The target is the glucose-specific PTS EIIA domain of Oceanobacillus iheyensis: DPVFAQKMMGEGVAVKPANGEVISPVDGEVKLVFQTKHAIIVEAENNAEILIHIGLDTVNLEGEGFTAHVKDGDIVKVGDKLMSFDIATIEEKATSSITPIIISN

The starting binder is a nanobody: QLQLVESGGGLVQAGGSMRLSCAASGSISNYVMGWHRQAPGKQRELVAAIYSTFAIYDDSVKGRFTISRDNTKNTVYLQMNSLKVEDTAVYYCARRPDFFSSRVYWGQGTQVTVSS

Predicted structure:
């Protein structure tokens, strides 16, 4: 749904990862590590929830190429490693490695 | 084949409230569920979407609308408060595998009409 995708990108930022590492942008609590480990939600100290979604259509990899370093409920600080992923696998098997970062209010 | 059936629409006075429901014929647990709306002559636009407890809203409805889900009933809801005439539209339920998936299953829609 192009309208949905355009709306989501306008509500946040998207980055192209230089390496296969996702670090926490905030001090807070891990709210949810997605079952397939392609996305994570962190709740900041101000109660904003931040979705970091690694790549596009990456749910379809069913966990291949993703490693979680944290679990639901973990307390994290800015810079803590959250997830690792294999950029080559994502660029080969998914639509894109572009990683949206969306803030819920 | 998945079925999404919206209900709860109708006529409501401006300032009023209304709750929409969307019953799915299959599981919604691992899916992003959402509500979109389409006013006459306009493109269908996102209203709200939810995965687990993580929800996002269009700026025009923030603070007035609340999306929620009950996975045991395979049902998603839209509570609409402080309704305005510009909220008049057909509201569609949507299910997608991921926030950024182009594969979307749509319901048939339910009309919401807000009168002044």
């Amino acid at each position: 749904d192009p309208v949905f995708a355009q709306k989501m990108m306008g509500e946040g930022v998207a980055v192209k990862p230089a390496n296969g590492e996702v670090i926490s942008p905030v001090d807070g609590e891990v709210k949810l590590v997605f079952q397939t480990k392609h996305a994570i939600i962190v709740e900041a100290e101000n109660n904003a929830e931040i979705l970091i979604h690694i790549g596009l259509d990456t749910v379809n990899l069913e966990g291949e190429g993703f490693t979680a370093h944290v679990k639901d409920g973990d307390i994290v600080k800015v810079g803590d490693k959250l997830m690792s992923f294999d950029i080559a696998t994502i660029e080969e098997k998914a639509t894109s490695s572009i990683t949206p970062i969306i803030i819920s209010n | 084949q998945l079925q999404l059936v919206e209900s709860g629409g109708g006529l409501v006075q401006a300032g009023g409230s209304m709750r929409l429901s969307c019953a799915a014929s299959g599981s919604i647990s691992n899916y992003v569920m959402g509500w979109h709306r389409q006013a006459p002559g306009k493109q269908r636009e996102l209203v709200a979407a939810i995965y687990s407890t993580f929800a996002i809203y269009d700026d025009s409805v923030k603070g007035r609308f609340t999306i929620s889900r009950d996975n045991t009933k395979n049902t998603v809801y839209l509570q609409m408060n402080s309704l305005k005439v510009e909220d008049t539209a057909v509201y569609y339920c949507a299910r997608r595998p991921d926030f950024f998936s182009s594969r979307v299953y749509w319901g048939q829609g339910t009309q919401v009409t807000v009168s002044s």

The site combines hydrophobic target residues, including Phe4, Met8, Leu51 and Ile102, with histidines at 38 and 53 and charges such as Asp1 and Lys7. The nanobody meets it with CDR2, CDR3 and some framework. Numbering is sequential along each chain, not by antibody convention. All structures and binding changes here are computed, and none has been measured.

## Round 1: positions 52, 101, 104

With serine 52 to arginine, serine 101 to aspartate and valine 104 to isoleucine, predicted affinity is higher than at the start. Arg52 and Ile104 rest against target Leu32 and Asp1 respectively, which their predecessors only grazed, although Asp101 brings a like charge near target Asp57. Their effects cannot be separated here, and all three enter the working design.

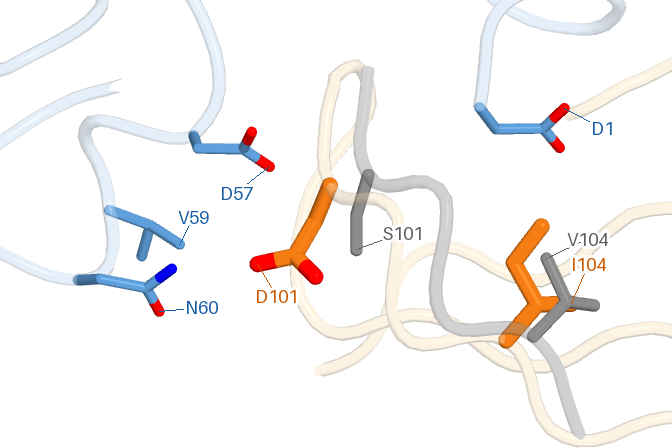
Serine 101 to aspartate and valine 104 to isoleucine, old side chains gray and new orange, with target Asp1, Asp57, Val59 and Asn60 in blue. Each close-up shows one of several predicted models, with close polar atoms joined by dashes; the description keeps to bonds found in a majority of the models.

## Round 2: position 96

Arginine 96 to alanine is modelled as a probable improvement, and is kept. The salt bridge to target Asp1 goes, but contact with target Phe4 survives, and binder Val32 and His36 now engage that residue too. Removing the long side chain plausibly lets the ring settle in.

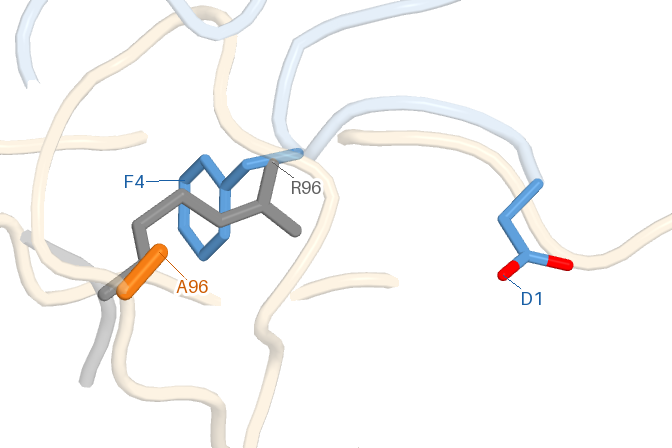
Arginine 96 to alanine, with target Asp1 and Phe4.

## Round 3: positions 29, 51, 97

For serine 29 to threonine, tyrosine 51 to phenylalanine and proline 97 to lysine, the computed verdict is a gain. Phe51 touches target Leu32 as well as Phe34, Lys97 lies against target Val59, which proline hardly reached, and position 29 still has no lasting contact. All three carry forward, sharing the credit.

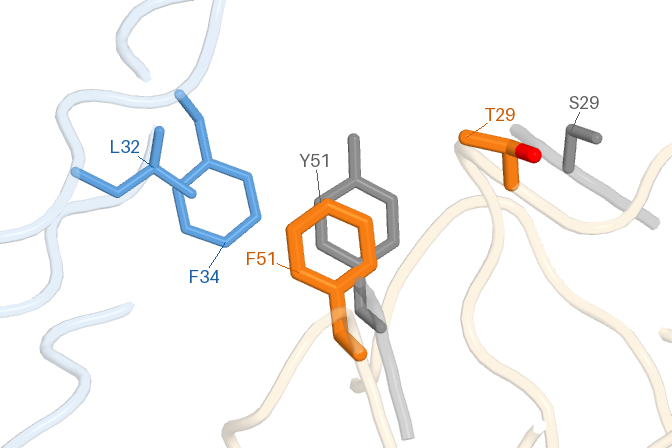
Tyrosine 51 to phenylalanine and serine 29 to threonine, with target Leu32 and Phe34.

## Round 4: position 55

In this model, alanine 55 to proline appears to leave binding no better or worse. Both residues hydrogen-bond to target Ser104 through the backbone, which may explain the indifference. Alanine stays.

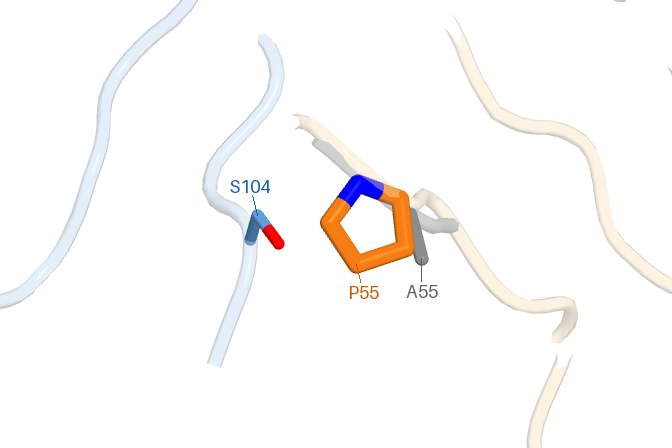
Alanine 55 to proline, with target Ser104.

## Round 5: position 101

Aspartate 101 to glutamate gives a predicted affinity similar to the working design's. Glutamate keeps the backbone hydrogen bond to target Phe4 and the contacts with target Val59 and Asn60. It avoids the charge of target Asp57, but binder Lys97 and Arg103 lose packing, perhaps cancelling the benefit. Aspartate remains.

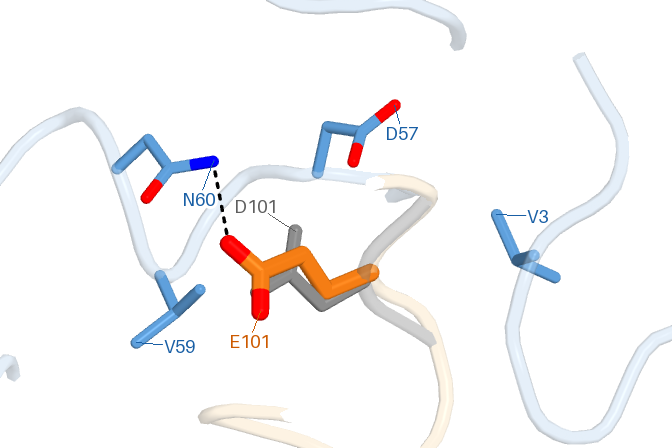
Aspartate 101 to glutamate, with target Val3, Asp57, Val59 and Asn60.

## Round 6: position 101 again

Aspartate 101 to serine computes as a probable wash, and is not adopted. Serine sheds the like charge near target Asp57 along with the contacts to target Val59 and Asn60. All three residues tried keep the backbone bond to target Phe4, suggesting that the main chain matters most here.

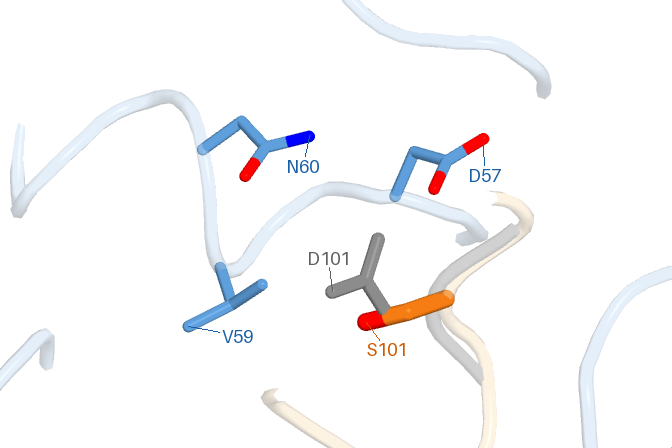
Aspartate 101 to serine, with target Asp57, Val59 and Asn60.

## Round 7: positions 34, 100, 103

For glycine 34 to valine, phenylalanine 100 to asparagine and arginine 103 to leucine, the predicted verdict is a large loss. Phe100 lay among target Val3, Ala5, Met9, His53, Leu56, Pro100 and Ile102, of which asparagine retains only Leu56. Leu103 loses target Asn60, Val34 merely brushes target Val3, and the binder shifts, parting its Val32 and His36 from target Phe4. A small polar group in a hydrophobic pocket is a likely cause, though not isolated. None is kept.

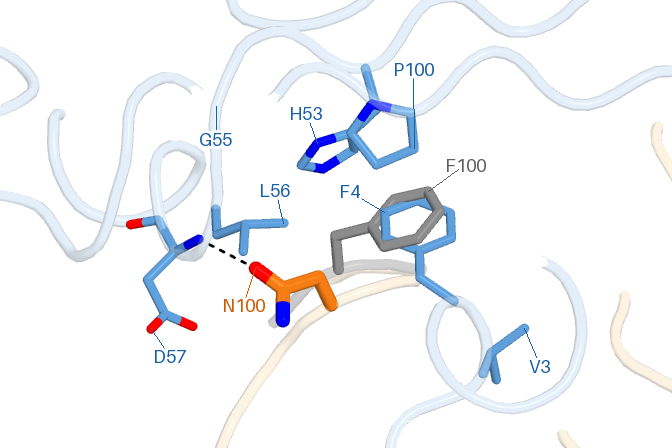
Phenylalanine 100 to asparagine, with target residues including Phe4, His53, Leu56, Asp57 and Pro100.

## Round 8: positions 56, 101, 102

In this model, isoleucine 56 to valine, aspartate 101 to tryptophan and serine 102 to leucine leave the nanobody far worse at binding, and are dropped. No reliable placement emerges, so the new contacts cannot be read. Ile56 had touched target Met8, and Ser102 had hydrogen-bonded to target Asp57. Leucine lacks serine's hydroxyl, and two bulky neighbours may crowd the loop.

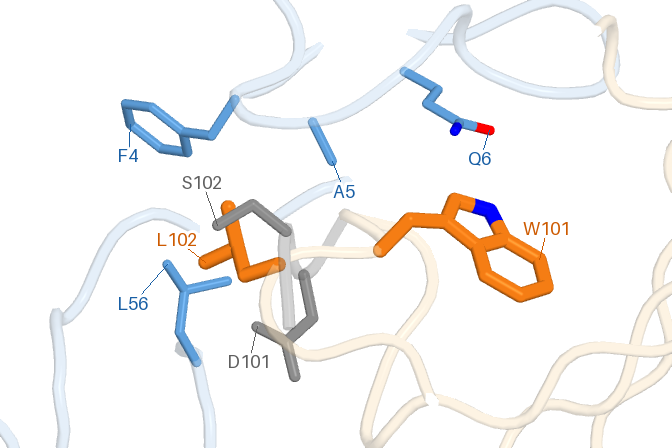
Serine 102 to leucine and aspartate 101 to tryptophan, the old binder overlaid on the new pose, with target Phe4, Ala5, Gln6 and Leu56.

## Round 9: position 104

Isoleucine 104 to valine lowers predicted affinity. Isoleucine now leans on target Phe4, whereas valine makes no lasting contact. The pose moves, and binder Val32 and His36 lose that ring too. One extra carbon seems to help seat it, so isoleucine stays.

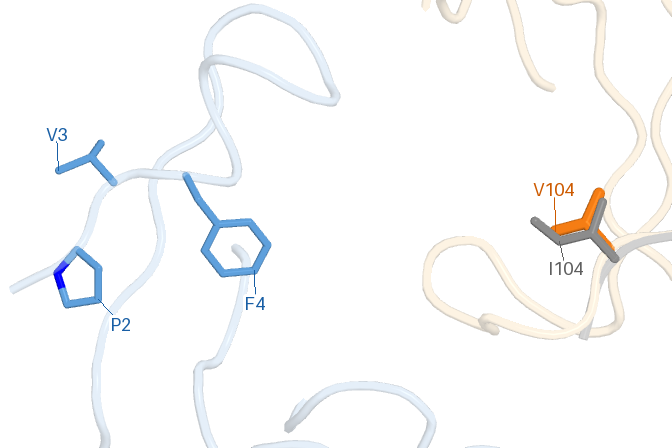
Isoleucine 104 to valine, with target Pro2, Val3 and Phe4.

## Round 10: positions 95, 98, 100

Arginine 95 to phenylalanine, aspartate 98 to valine and phenylalanine 100 to methionine are modelled as a probable severe impairment, and are discarded. The resulting complex is too uncertain to assign blame. Arg95 only skimmed target Phe4, but valine cannot reproduce Asp98's hydrogen bonds to target His38 and His53, and methionine may fill the pocket less well than a ring.

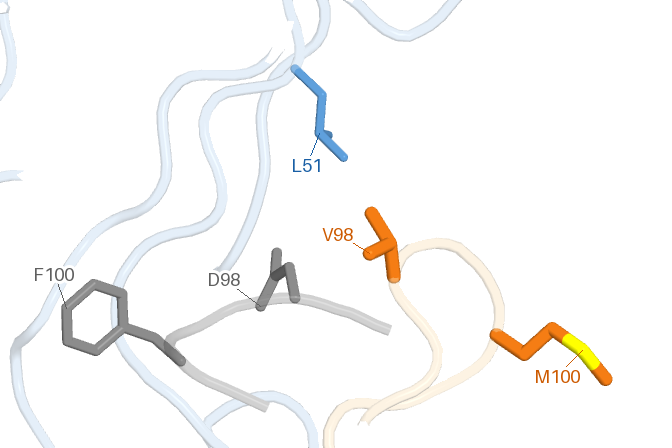
Phenylalanine 100 to methionine and aspartate 98 to valine, the old binder overlaid on the new pose, with target Leu51.

## Round 11: position 32

For valine 32 to alanine, the computed verdict is a slight gain. Alanine still touches target Phe4, and binder Phe99 gains that contact as binder Leu46 loses it. The ring may simply have a little more room. The replacement joins the working design.

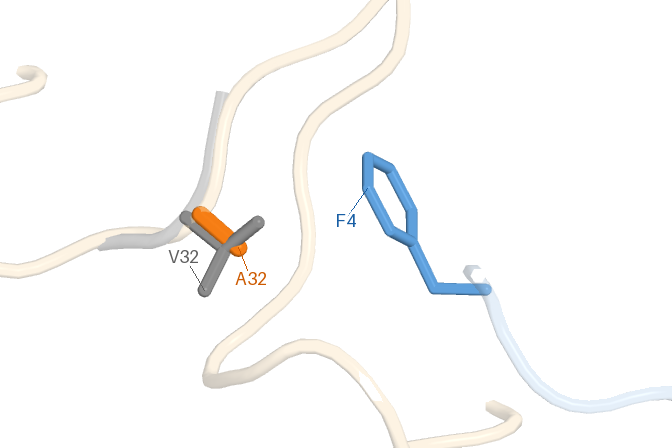
Valine 32 to alanine, with target Phe4.

## Round 12: position 52

In this model, arginine 52 to serine appears to make binding neither stronger nor weaker. The contact with target Leu32 disappears, so it probably contributes little. Arginine is retained.

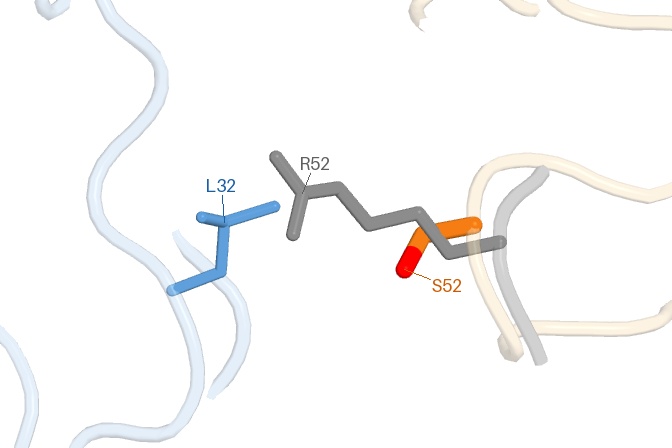
Arginine 52 to serine, with target Leu32.

## Round 13: positions 56, 98, 103

With isoleucine 56 to valine, aspartate 98 to asparagine and arginine 103 to asparagine, predicted affinity is far lower. Val56 still reaches target Met8, but Asn98 bonds only to target His53, losing His38 and Val59, and Asn103 scarcely meets target Asn60. The histidine pair may prefer a carboxylate, with two accepting oxygens, although the other replacements could contribute. None carries forward.

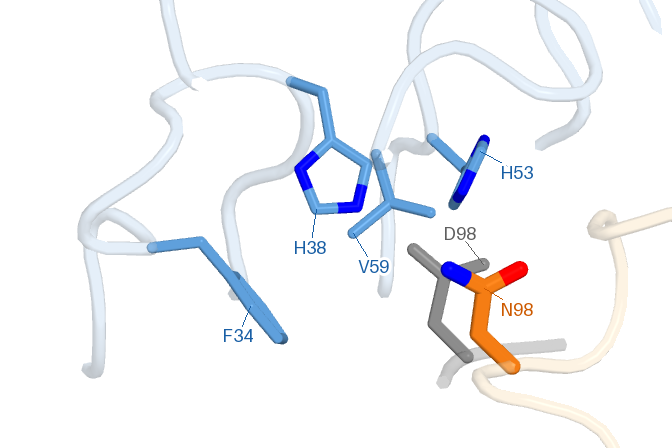
Aspartate 98 to asparagine, with target Phe34, His38, His53 and Val59.

## Round 14: positions 51, 52, 96

Phenylalanine 51 to tyrosine, arginine 52 to serine and alanine 96 to glycine compute as a probable impairment, and are set aside. Tyr51 keeps target Phe34 and picks up target Leu32, which Ser52 releases. Gly96 nearly loses target Phe4, and binder Phe99 stops packing against it. Since serine alone was neutral, I suspect the missing methyl at 96, without excluding the tyrosine.

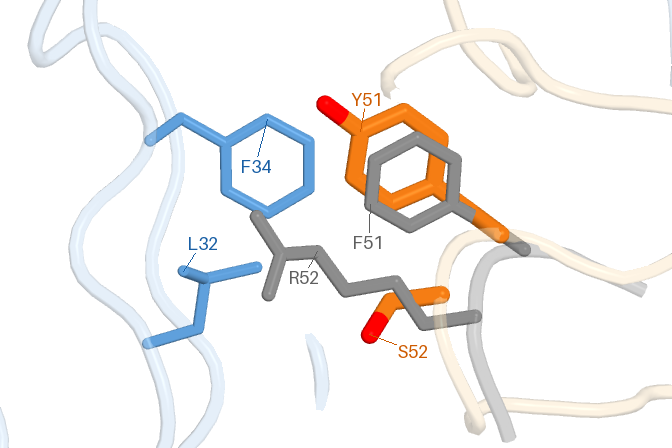
Phenylalanine 51 to tyrosine and arginine 52 to serine, with target Leu32 and Phe34.

## Round 15: position 99

For phenylalanine 99 to tyrosine, the predicted verdict is a slight loss. Tyrosine preserves the contacts with target Phe4 and Leu51 and the backbone bond to target Ala5, even adding packing there, so the contacts do not explain the result. Burying a hydroxyl may carry a cost. Phenylalanine stays.

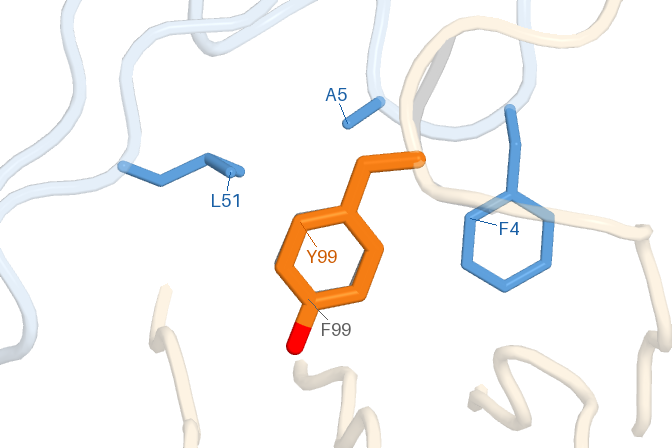
Phenylalanine 99 to tyrosine, with target Phe4, Ala5 and Leu51.

## Round 16: position 51

In this model, phenylalanine 51 to methionine appears to leave binding unchanged. Methionine lies against target Phe34 as the ring did, suggesting that a nonpolar side chain can serve without being aromatic. The working design keeps phenylalanine.

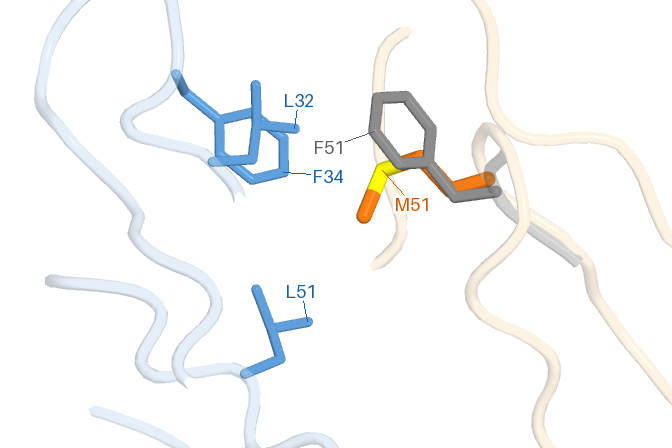
Phenylalanine 51 to methionine, with target Leu32, Phe34 and Leu51.

## The final design

The best design is that of round 11, predicted to bind far better than the start: QLQLVESGGGLVQAGGSMRLSCAASGSITNYAMGWHRQAPGKQRELVAAIFRTFAIYDDSVKGRFTISRDNTKNTVYLQMNSLKVEDTAVYYCARAKDFFDSRIYWGQGTQVTVSS

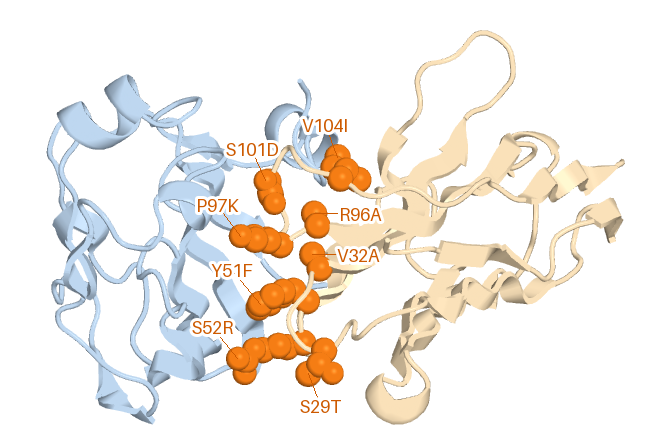
The final complex, target pale blue and binder pale orange, with side chains that differ from the start as orange spheres.

The predictions favor a roomy but nonpolar seat for target Phe4, with alanine at binder positions 32 and 96 and isoleucine at 104. Arginine at 96 does worse despite its salt bridge, and glycine may trim too far.

In the binder's CDR3, they favor Asp98 facing target His38 and His53, Phe99 slightly over tyrosine, and Phe100 in the hydrophobic pocket. The case for Asp98 and Phe100, like that for binder Ser102 and Arg103, rests on contacts and combined replacements. Binder Phe54 also packs broadly, but is never varied.

Binder positions 51, 52, 55 and 101 accept the single replacements tried. The predictions warn chiefly against loosening the hold on target Phe4, and against sets of replacements that strip CDR3 of its carboxylate at 98, its ring at 100 or its small hydrogen-bonding residue at 102.